The target is a DUF4174 domain-containing protein from Cyanophyceae.

Target sequence: MLIHPSILLLLLITATGYSIPNQFLDRGSGRLETAPTTNLVMAFNLNSYQWKNRLLLVFAPSENSPDYKRQMQLLKGQEAGFPERDLLLIEVFTEGTSRALGKTLDQADVDSIRKQFNINPQEFQTVLVGKDGKSKRRDQKPVLPEVIFQVIDAMPMRQREMHRGN

Starting binder: QLPPPGTDDPFETIMALLRAYQATTDPAARRELLEQIRKVVDALDAQGFPFPPKYREAEATIRRLLREAR

Computed backbone of the complex, before any changes:
């Protein structure tokens, strides 16, 4: 595979004001106080993309799934259409290494995302999420990127983006 | 009540949130609705998308509410 993996379309948003938990430690009394860590890095939060990016979620049982492989073949040569539309690819596998923005998703994130979209562990599905954070289209078989792009290009926010004088 | 699937109009989203805000008196619900409105407004401002003229009065109301909330 010599062509551009979709992860190259993503600038790393370690989007995250990742921060070390504040710990208040008094050596005299030994009291440890741990503030809850924000979900910026430890839990992948899809809500953080709202009004910034569109998402194409690809769910599959594993990287070896024929439908997943076919979907990646269809995306080949279409990579430039993703950043043009602020569209991010998120790969969610029941088994194997799930990925978003070039980063590995942990199991808690994978389970949370699958539950949020009501995806059975053994099914293939793509879900297009608009900038408003809502599902716009679901496909249970591989989908042509141009179909996804046409749906996006009809959205009011996309129309404003295309007509902005930059 | 949110826009139908297949749309992502931020100004219609803001208007729906403002209508919900105006329709409730519960302080916690009002704070949550304003935070949702702030999220959309901040994204539009950061990306340079001005309110269209037909929303001029709504924009003034929204910006006043956001100033008063913080």
């Amino acid at each position: 595979m010599l062509i551009h993996p979709s992860i190259l379309l993503l600038l790393l948003i370690t989007a995250t004001g990742y921060s070390i938990p504040n710990q208040f430690l008094d050596r005299g009394s030994g009291r440890l106080e741990t503030a809850p860590t924000t979900n910026l890095v430890m839990a992948f939060n899809l809500n953080s993309y709202q009004w910034k990016n569109r998402l194409l979620l690809v769910f599959a049982p594993s990287e070896n799934s024929p439908d997943y492989k076919r979907q990646m073949q269809l995306l080949k040569g279409q990579e430039a259409g993703f950043p043009e539309r602020d569209l991010l690819l998120i790969e969610v596998f029941t088994e194997g290494t799930s990925r978003a923005l070039g980063k590995t998703l942990d199991q808690a994130d994978v389970d949370s995302i699958r539950k949020q979209f009501n995806i059975n562990p053994q099914e293939f599905q793509t879900v297009l999420v608009g900038k408003d954070g809502k599902s716009k289209r679901r496909d249970q078989k591989p989908v042509l990127p141009e179909v996804i792009f046409q749906v996006i290009d009809a959205m009011p926010m996309r129309q404003r983006e295309m007509h902005r004088g930059n | 009540q949110l826009p139908p699937p297949g749309t992502d109009d931020p100004f219609e989203t803001i208007m729906a949130l403002l209508r919900a805000y105006q329709a409730t008196t519960d302080p916690a619900a009002r704070r949550e609705l304003l935070e949702q409105i702030r999220k959309v407004v901040d994204a539009l401002d950061a990306q340079g998308f001005p309110f269209p003229p037909k929303y001029r009065e709504a924009e003034a109301t929204i910006r006043r509410l956001l100033r008063e909330a913080r």

Every structure and binding outcome described here comes from computation, not measurement.

## Step 1

If you gave the binder tyrosine in place of Asp8, methionine in place of Asp9, glutamate in place of Lys39 and phenylalanine in place of Leu44, what would you anticipate?

Prediction: A large decline, with no reliable bound structure. In the starting design, Asp8 and Asp9 form salt bridges with the target's Arg54 and Arg160, and Lys39 hydrogen-bonds to the target's Asn47 and Gln50. Losing these polar links may be costly, but no swap can be singled out.

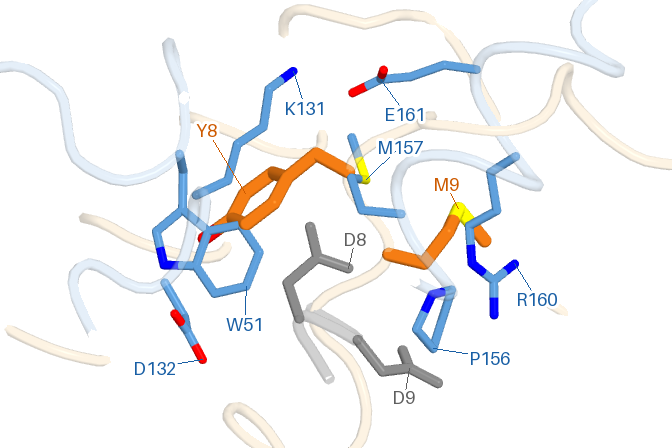
Tyrosine and methionine in place of Asp8 and Asp9, overlaid on the earlier pose near target Pro156, Met157 and Arg160, with old side chains gray, new ones orange and target residues blue. Each close-up shows one of several predicted models, with close polar atoms joined by dashes; the description keeps to bonds found in a majority of the models.

## Step 2

Where does a variant with tyrosine in place of Asp8, arginine in place of Phe11, valine in place of Leu44 and asparagine in place of Gln47 stand?

Prediction: Far behind the starting design, with its placement uncertain. Binder Phe11 rests against the target's Arg160, where another arginine might be repelled. Shortening binder Gln47 could also break its hydrogen bond to the backbone of target Trp51.

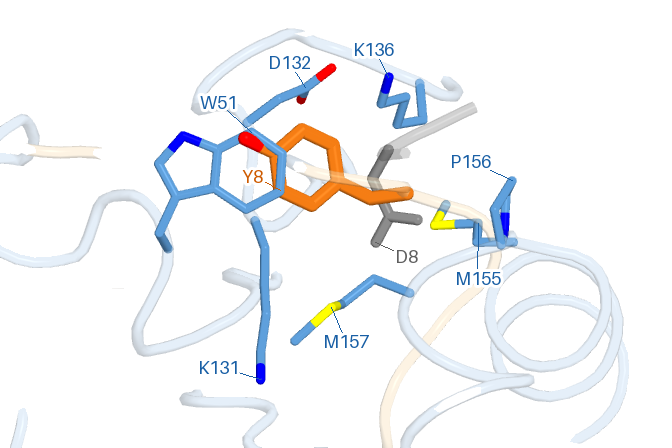
Tyrosine in place of Asp8, overlaid on the earlier pose near target Met155 and Met157.

## Step 3

Does asparagine in place of Thr7 strengthen, weaken or preserve binding?

Prediction: It preserves it. Both small polar residues only graze the target's Asp132 and Lys136. Asparagine also brushes target Pro156, and binder Gly6 gains a backbone hydrogen bond to target Lys136, without evident benefit. Thr7 stays.

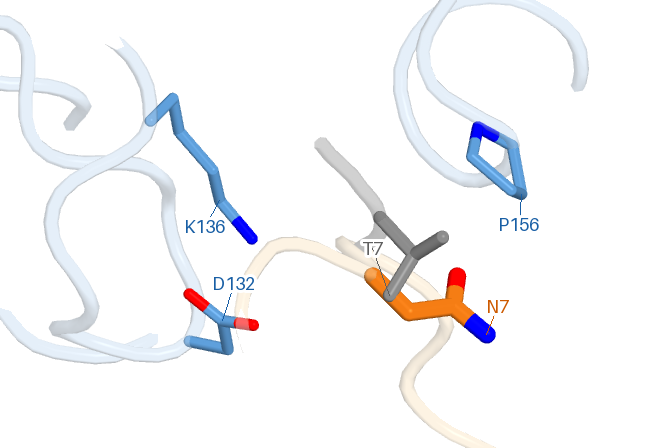
Asparagine in place of Thr7 near target Asp132, Lys136 and Pro156.

## Step 4

Does combining tryptophan in place of Gly6, phenylalanine in place of Lys39, serine in place of Ala43 and glycine in place of Leu44 hurt binding?

Prediction: Yes, severely, and no dependable complex emerges. Phenylalanine cannot make Lys39's hydrogen bonds, serine adds polarity where Ala43 meets the target's Trp51, and glycine may loosen the binder's second helix.

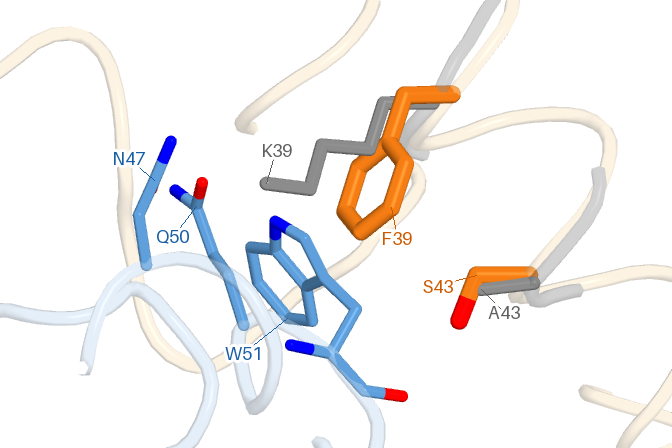
Phenylalanine and serine in place of Lys39 and Ala43, overlaid on the earlier pose near target Asn47, Gln50 and Trp51.

## Step 5

What would you expect from asparagine in place of Asp9, alanine in place of Phe11, glutamate in place of Lys39 and isoleucine in place of Val40?

Prediction: A steep decline, leaving the binding arrangement unresolved. The binder gives up both a charge and an aromatic ring facing the target's Arg160, and reverses the charge beside target Gln50. These changes may mask whatever isoleucine does where Val40 meets target Trp51.

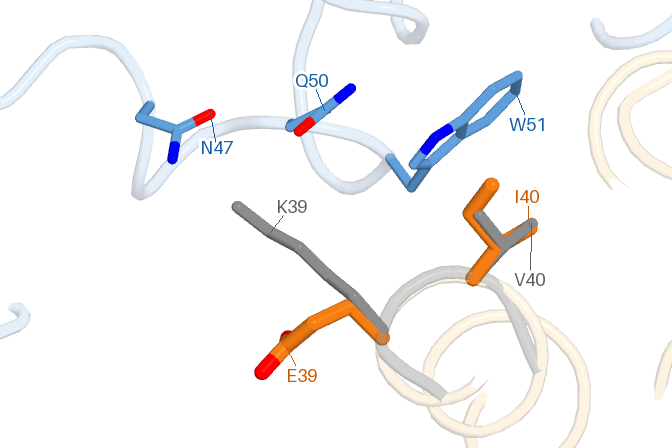
Glutamate and isoleucine in place of Lys39 and Val40, overlaid on the earlier pose near target Asn47, Gln50 and Trp51.

## Step 6

Where do lysine in place of Pro10 and glutamine in place of Ala43 leave the binder?

Prediction: Far behind, without a credible bound position. Both original residues lie against the target's Trp51, and Pro10 also touches target Met157. Long polar side chains probably suit this close, nonpolar contact poorly.

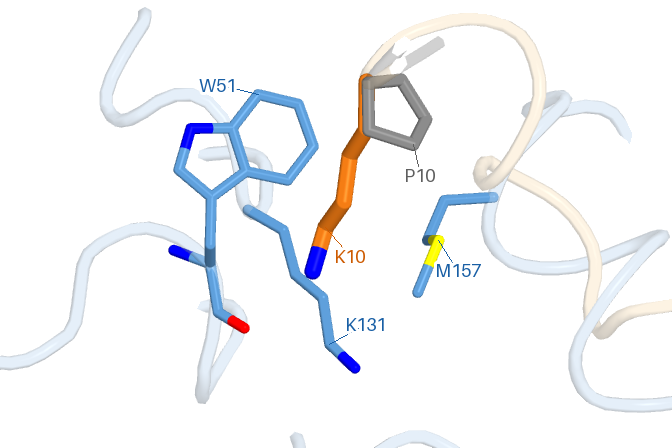
Lysine in place of Pro10, overlaid on the earlier pose near target Trp51 and Met157.

## Step 7

Is binding strengthened, weakened or preserved by leucine in place of both Asp9 and Phe11, isoleucine in place of Lys39 and aspartate in place of Gln47?

Prediction: Greatly weakened, with no trustworthy fit. Nonpolar side chains cannot reproduce the binder's polar bonds from Asp9 and Lys39. Nor can aspartate donate a hydrogen bond to the backbone of target Trp51, as Gln47 can.

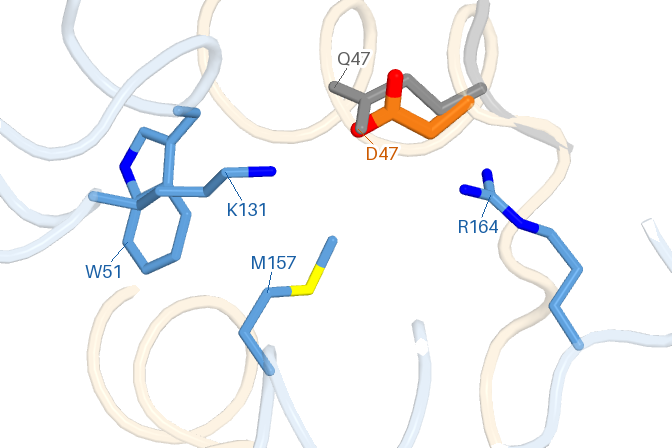
Aspartate in place of Gln47, overlaid on the earlier pose near target Trp51 and Arg164.

## Step 8

Does glutamate in place of Asp9 hurt binding?

Prediction: Yes, badly, and the binder finds no convincing position. Asp9 lies against the target's Pro156 and pairs with target Arg160. Glutamate keeps the charge, so length or geometry probably matters. An aspartate just before a helix often caps it, a job glutamate does less well.

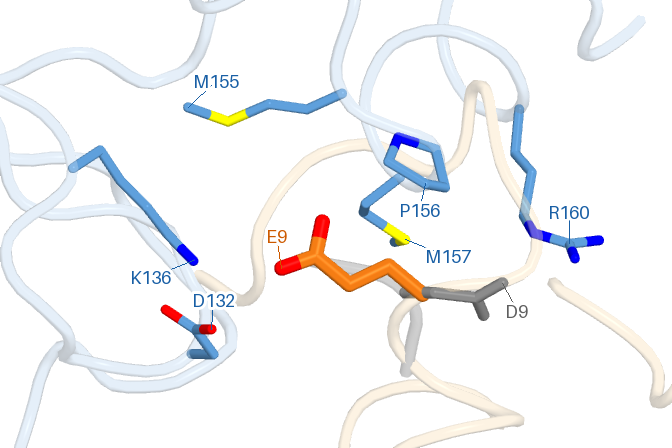
Glutamate in place of Asp9, overlaid on the earlier pose near target Pro156 and Arg160.

## Step 9

If you tried glutamate in place of Asp8, what would you anticipate?

Prediction: An improvement. Asp8 pairs with the target's Arg54 and touches target Met155. Glutamate keeps both contacts and also lies against the target's Gly130, Lys131 and Met157, with hydrogen bonds to the backbones of the latter two. The binder shifts, and its Gly6 backbone bonds to target Lys136.

The extra reach seems to seat the loop more fully while retaining the salt bridge. Glu8 is carried forward.

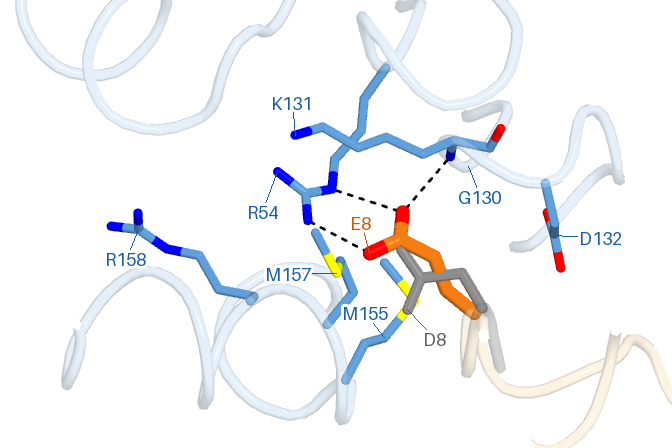
Glutamate in place of Asp8 among target Arg54, Gly130, Lys131, Met155 and Met157.

## Step 10

Where does leucine in place of Pro5 stand relative to the best design so far?

Prediction: Level with it. Proline touches the target's Lys136, whereas leucine makes no lasting contact as the binder shifts. That contact therefore looks dispensable, though Pro5 stays.

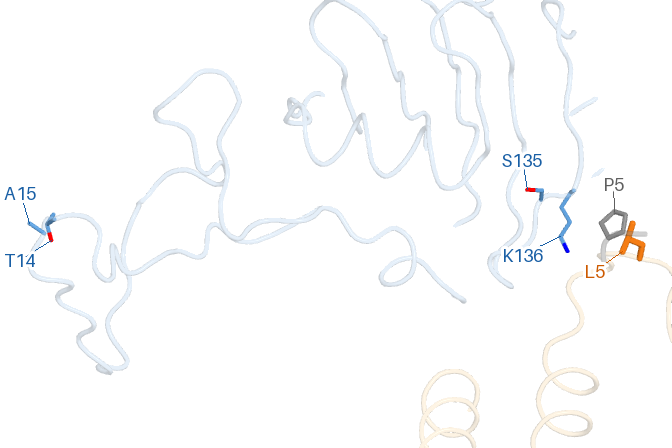
Leucine in place of Pro5 near target Ser135 and Lys136.

## Step 11

Do glutamate in place of Asp9, valine in place of Pro10, methionine in place of Ala23 and phenylalanine in place of Asp26 strengthen, weaken or preserve binding?

Prediction: They weaken it sharply, and no firm placement results. Binder positions 23 and 26 have no lasting target contact beforehand. Glu9, already damaging alone, is a likely contributor, as is losing Pro10's fit against the target's Trp51 and Met157.

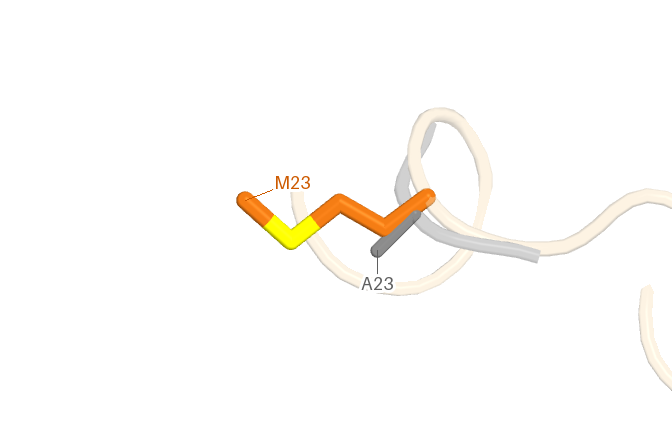
Methionine in place of Ala23, overlaid on the earlier pose, with no target residue close enough to draw.

## Step 12

Is binding hurt by threonine in place of Pro3, methionine in place of Glu8, tyrosine in place of Asp26 and arginine in place of Gln36?

Prediction: Yes, greatly, leaving the complex undefined. Of these binder residues, only Glu8 steadily engages the target. Methionine has similar reach but cannot form the salt bridge with target Arg54, a plausible cause that this step does not isolate.

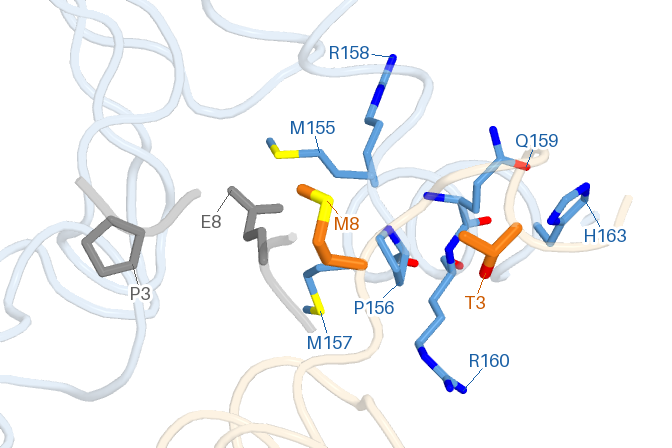
Methionine and threonine in place of Glu8 and Pro3, overlaid on the earlier pose near target Met155, Pro156 and Met157.

## Step 13

What would you expect from methionine in place of Phe11 and tryptophan in place of Ala20?

Prediction: A large decline. Methionine only skims the target's Arg160, which the phenylalanine ring lies against. The binder shifts, and its backbone bond to target Lys136 passes from Gly6 to Thr7. Losing a flat surface against arginine may explain the result, though Trp20, with no steady target contact, could also disturb the binder's fold.

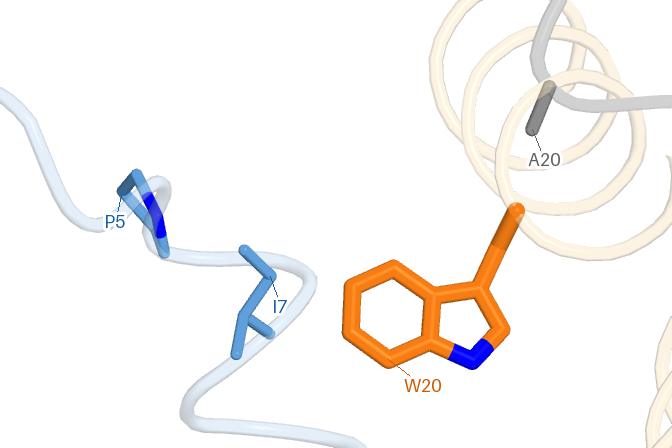
Tryptophan in place of Ala20 near target Pro5 and Ile7.

## Step 14

Where does isoleucine in place of Asp9 leave the binder?

Prediction: Far behind the best design so far, with no reliable docking. In that design, Asp9 touches the target's Pro156 but no longer pairs with target Arg160. Since both glutamate and isoleucine do poorly alone, aspartate may matter mainly for shaping the entry to the binder's first helix.

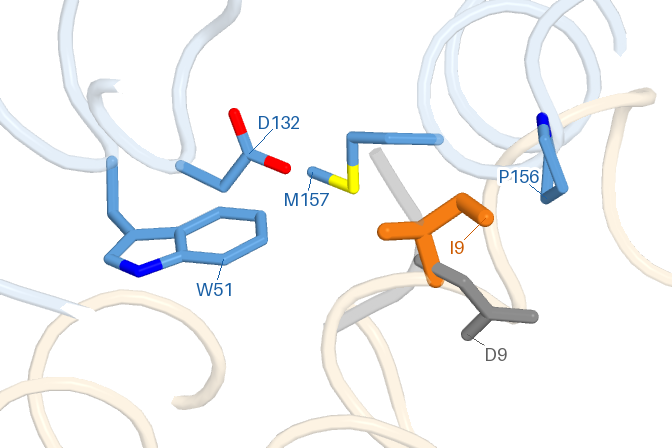
Isoleucine in place of Asp9, overlaid on the earlier pose near target Pro156 and Met157.

## Step 15

Is binding strengthened, weakened or preserved by aspartate in place of Pro4, aspartate in place of Glu8, glutamate in place of Asp9 and leucine in place of Ala20?

Prediction: Much weakened, and the bound arrangement is unclear. Binder positions 8 and 9 keep their charges but trade lengths. Earlier single swaps disfavor both changes, suggesting that each acid must fit its own spot.

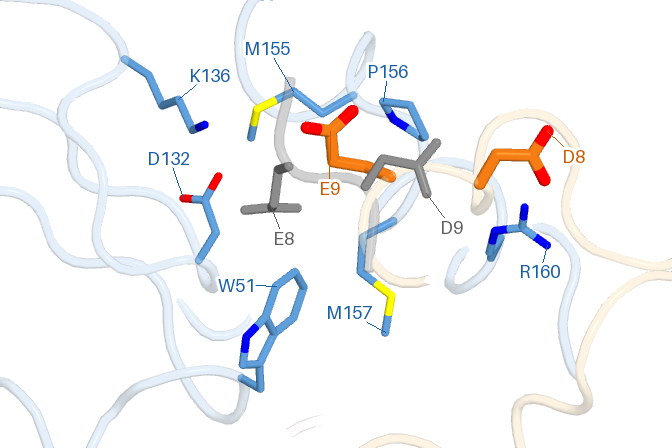
Aspartate and glutamate in place of Glu8 and Asp9, overlaid on the earlier pose near target Met155, Pro156 and Met157.

## Step 16

Does asparagine in place of Thr7, together with leucine in place of Phe49, hurt binding?

Prediction: No, it helps. Asparagine settles against the target's Pro156, which threonine only grazes. Leucine keeps phenylalanine's contacts with the target's Met157, Arg160, Glu161 and Arg164. As the binder shifts, its Gln47 hydrogen-bonds to target Lys131, and the backbones of its Glu8 and Pro50 bond to target Asp132 and Arg160, respectively.

The smaller leucine may allow a closer fit, but Asn7 was neutral only in a design lacking Glu8, so neither swap earns sole credit. Both are carried forward.

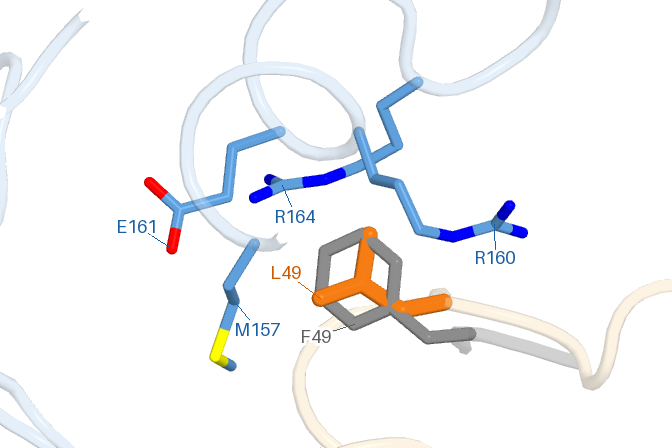
Leucine in place of Phe49 near target Met157, Arg160, Glu161 and Arg164.

## Step 17

What would you anticipate from aspartate in place of Gly6, serine in place of Thr24, isoleucine in place of Val40 and valine in place of Leu44?

Prediction: An improvement. Asp6 keeps glycine's backbone bond to the target's Lys136 and adds contact with target Lys134, despite sitting near the like-charged target Asp132. Ile40, like valine, lies against target Trp51 and may cover it better. Ser24 and Val44 make no lasting target contact, and the shifted binder loses Pro50's bond to target Arg160.

The contacts do not reveal which swap drives the gain, and all four are kept. Ile40 and Val44 each appeared earlier in a poor variant, which shows why a group's outcome cannot be pinned on every member.

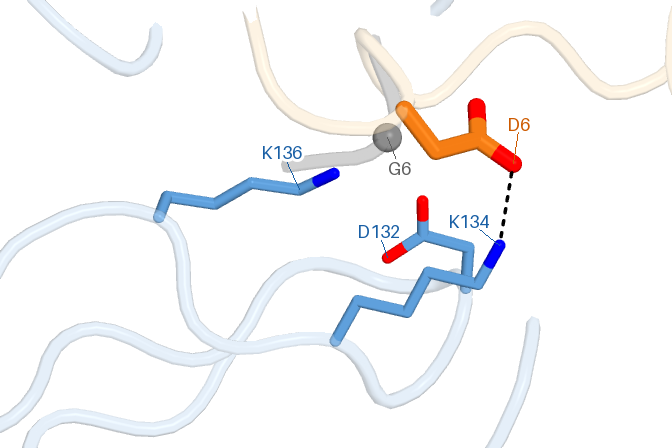
Aspartate in place of Gly6 near target Asp132, Lys134 and Lys136.

## What this target wants

The design from step 17 is the best overall. It is predicted to bind far better than the start, with a confidently modelled interface.

Final binder: QLPPPDNEDPFETIMALLRAYQASTDPAARRELLEQIRKIVDAVDAQGLPFPPKYREAEATIRRLLREAR

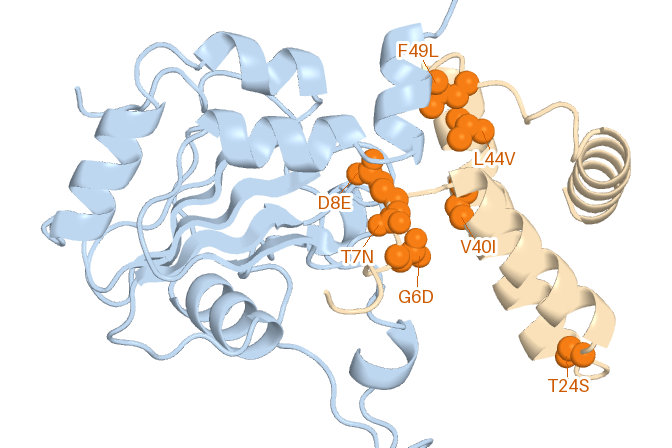
The whole final complex, with the target pale blue, the binder pale orange and side chains that differ from the start as orange spheres.

The predictions most clearly favor two neighboring acids in the binder: a long Glu8, which pairs with target Arg54 and reaches target Lys131 and Met157, and a short Asp9 beside target Pro156.

The other preferences rest on combined swaps and are less certain. The target's Trp51 appears to want compact nonpolar neighbors, supplied by binder Pro10, Ile40 and Ala43, alongside Thr13. Binder Phe11 offers a ring to target Arg160, while Leu49 gives nonpolar contact from target Met157 to Arg164. Binder Lys39 and Gln47 provide long hydrogen-bond donors for the target's Asn47, Gln50 and Trp51 region, and the small polar Asp6 and Asn7 extend the loop's contact.

The predictions argue against replacing binder Asp9, even with glutamate, and against shortening Glu8. More tentatively, they disfavor removing Glu8's charge or Phe11's ring, losing the donors at binder positions 39 and 47, and crowding target Trp51 with long polar side chains.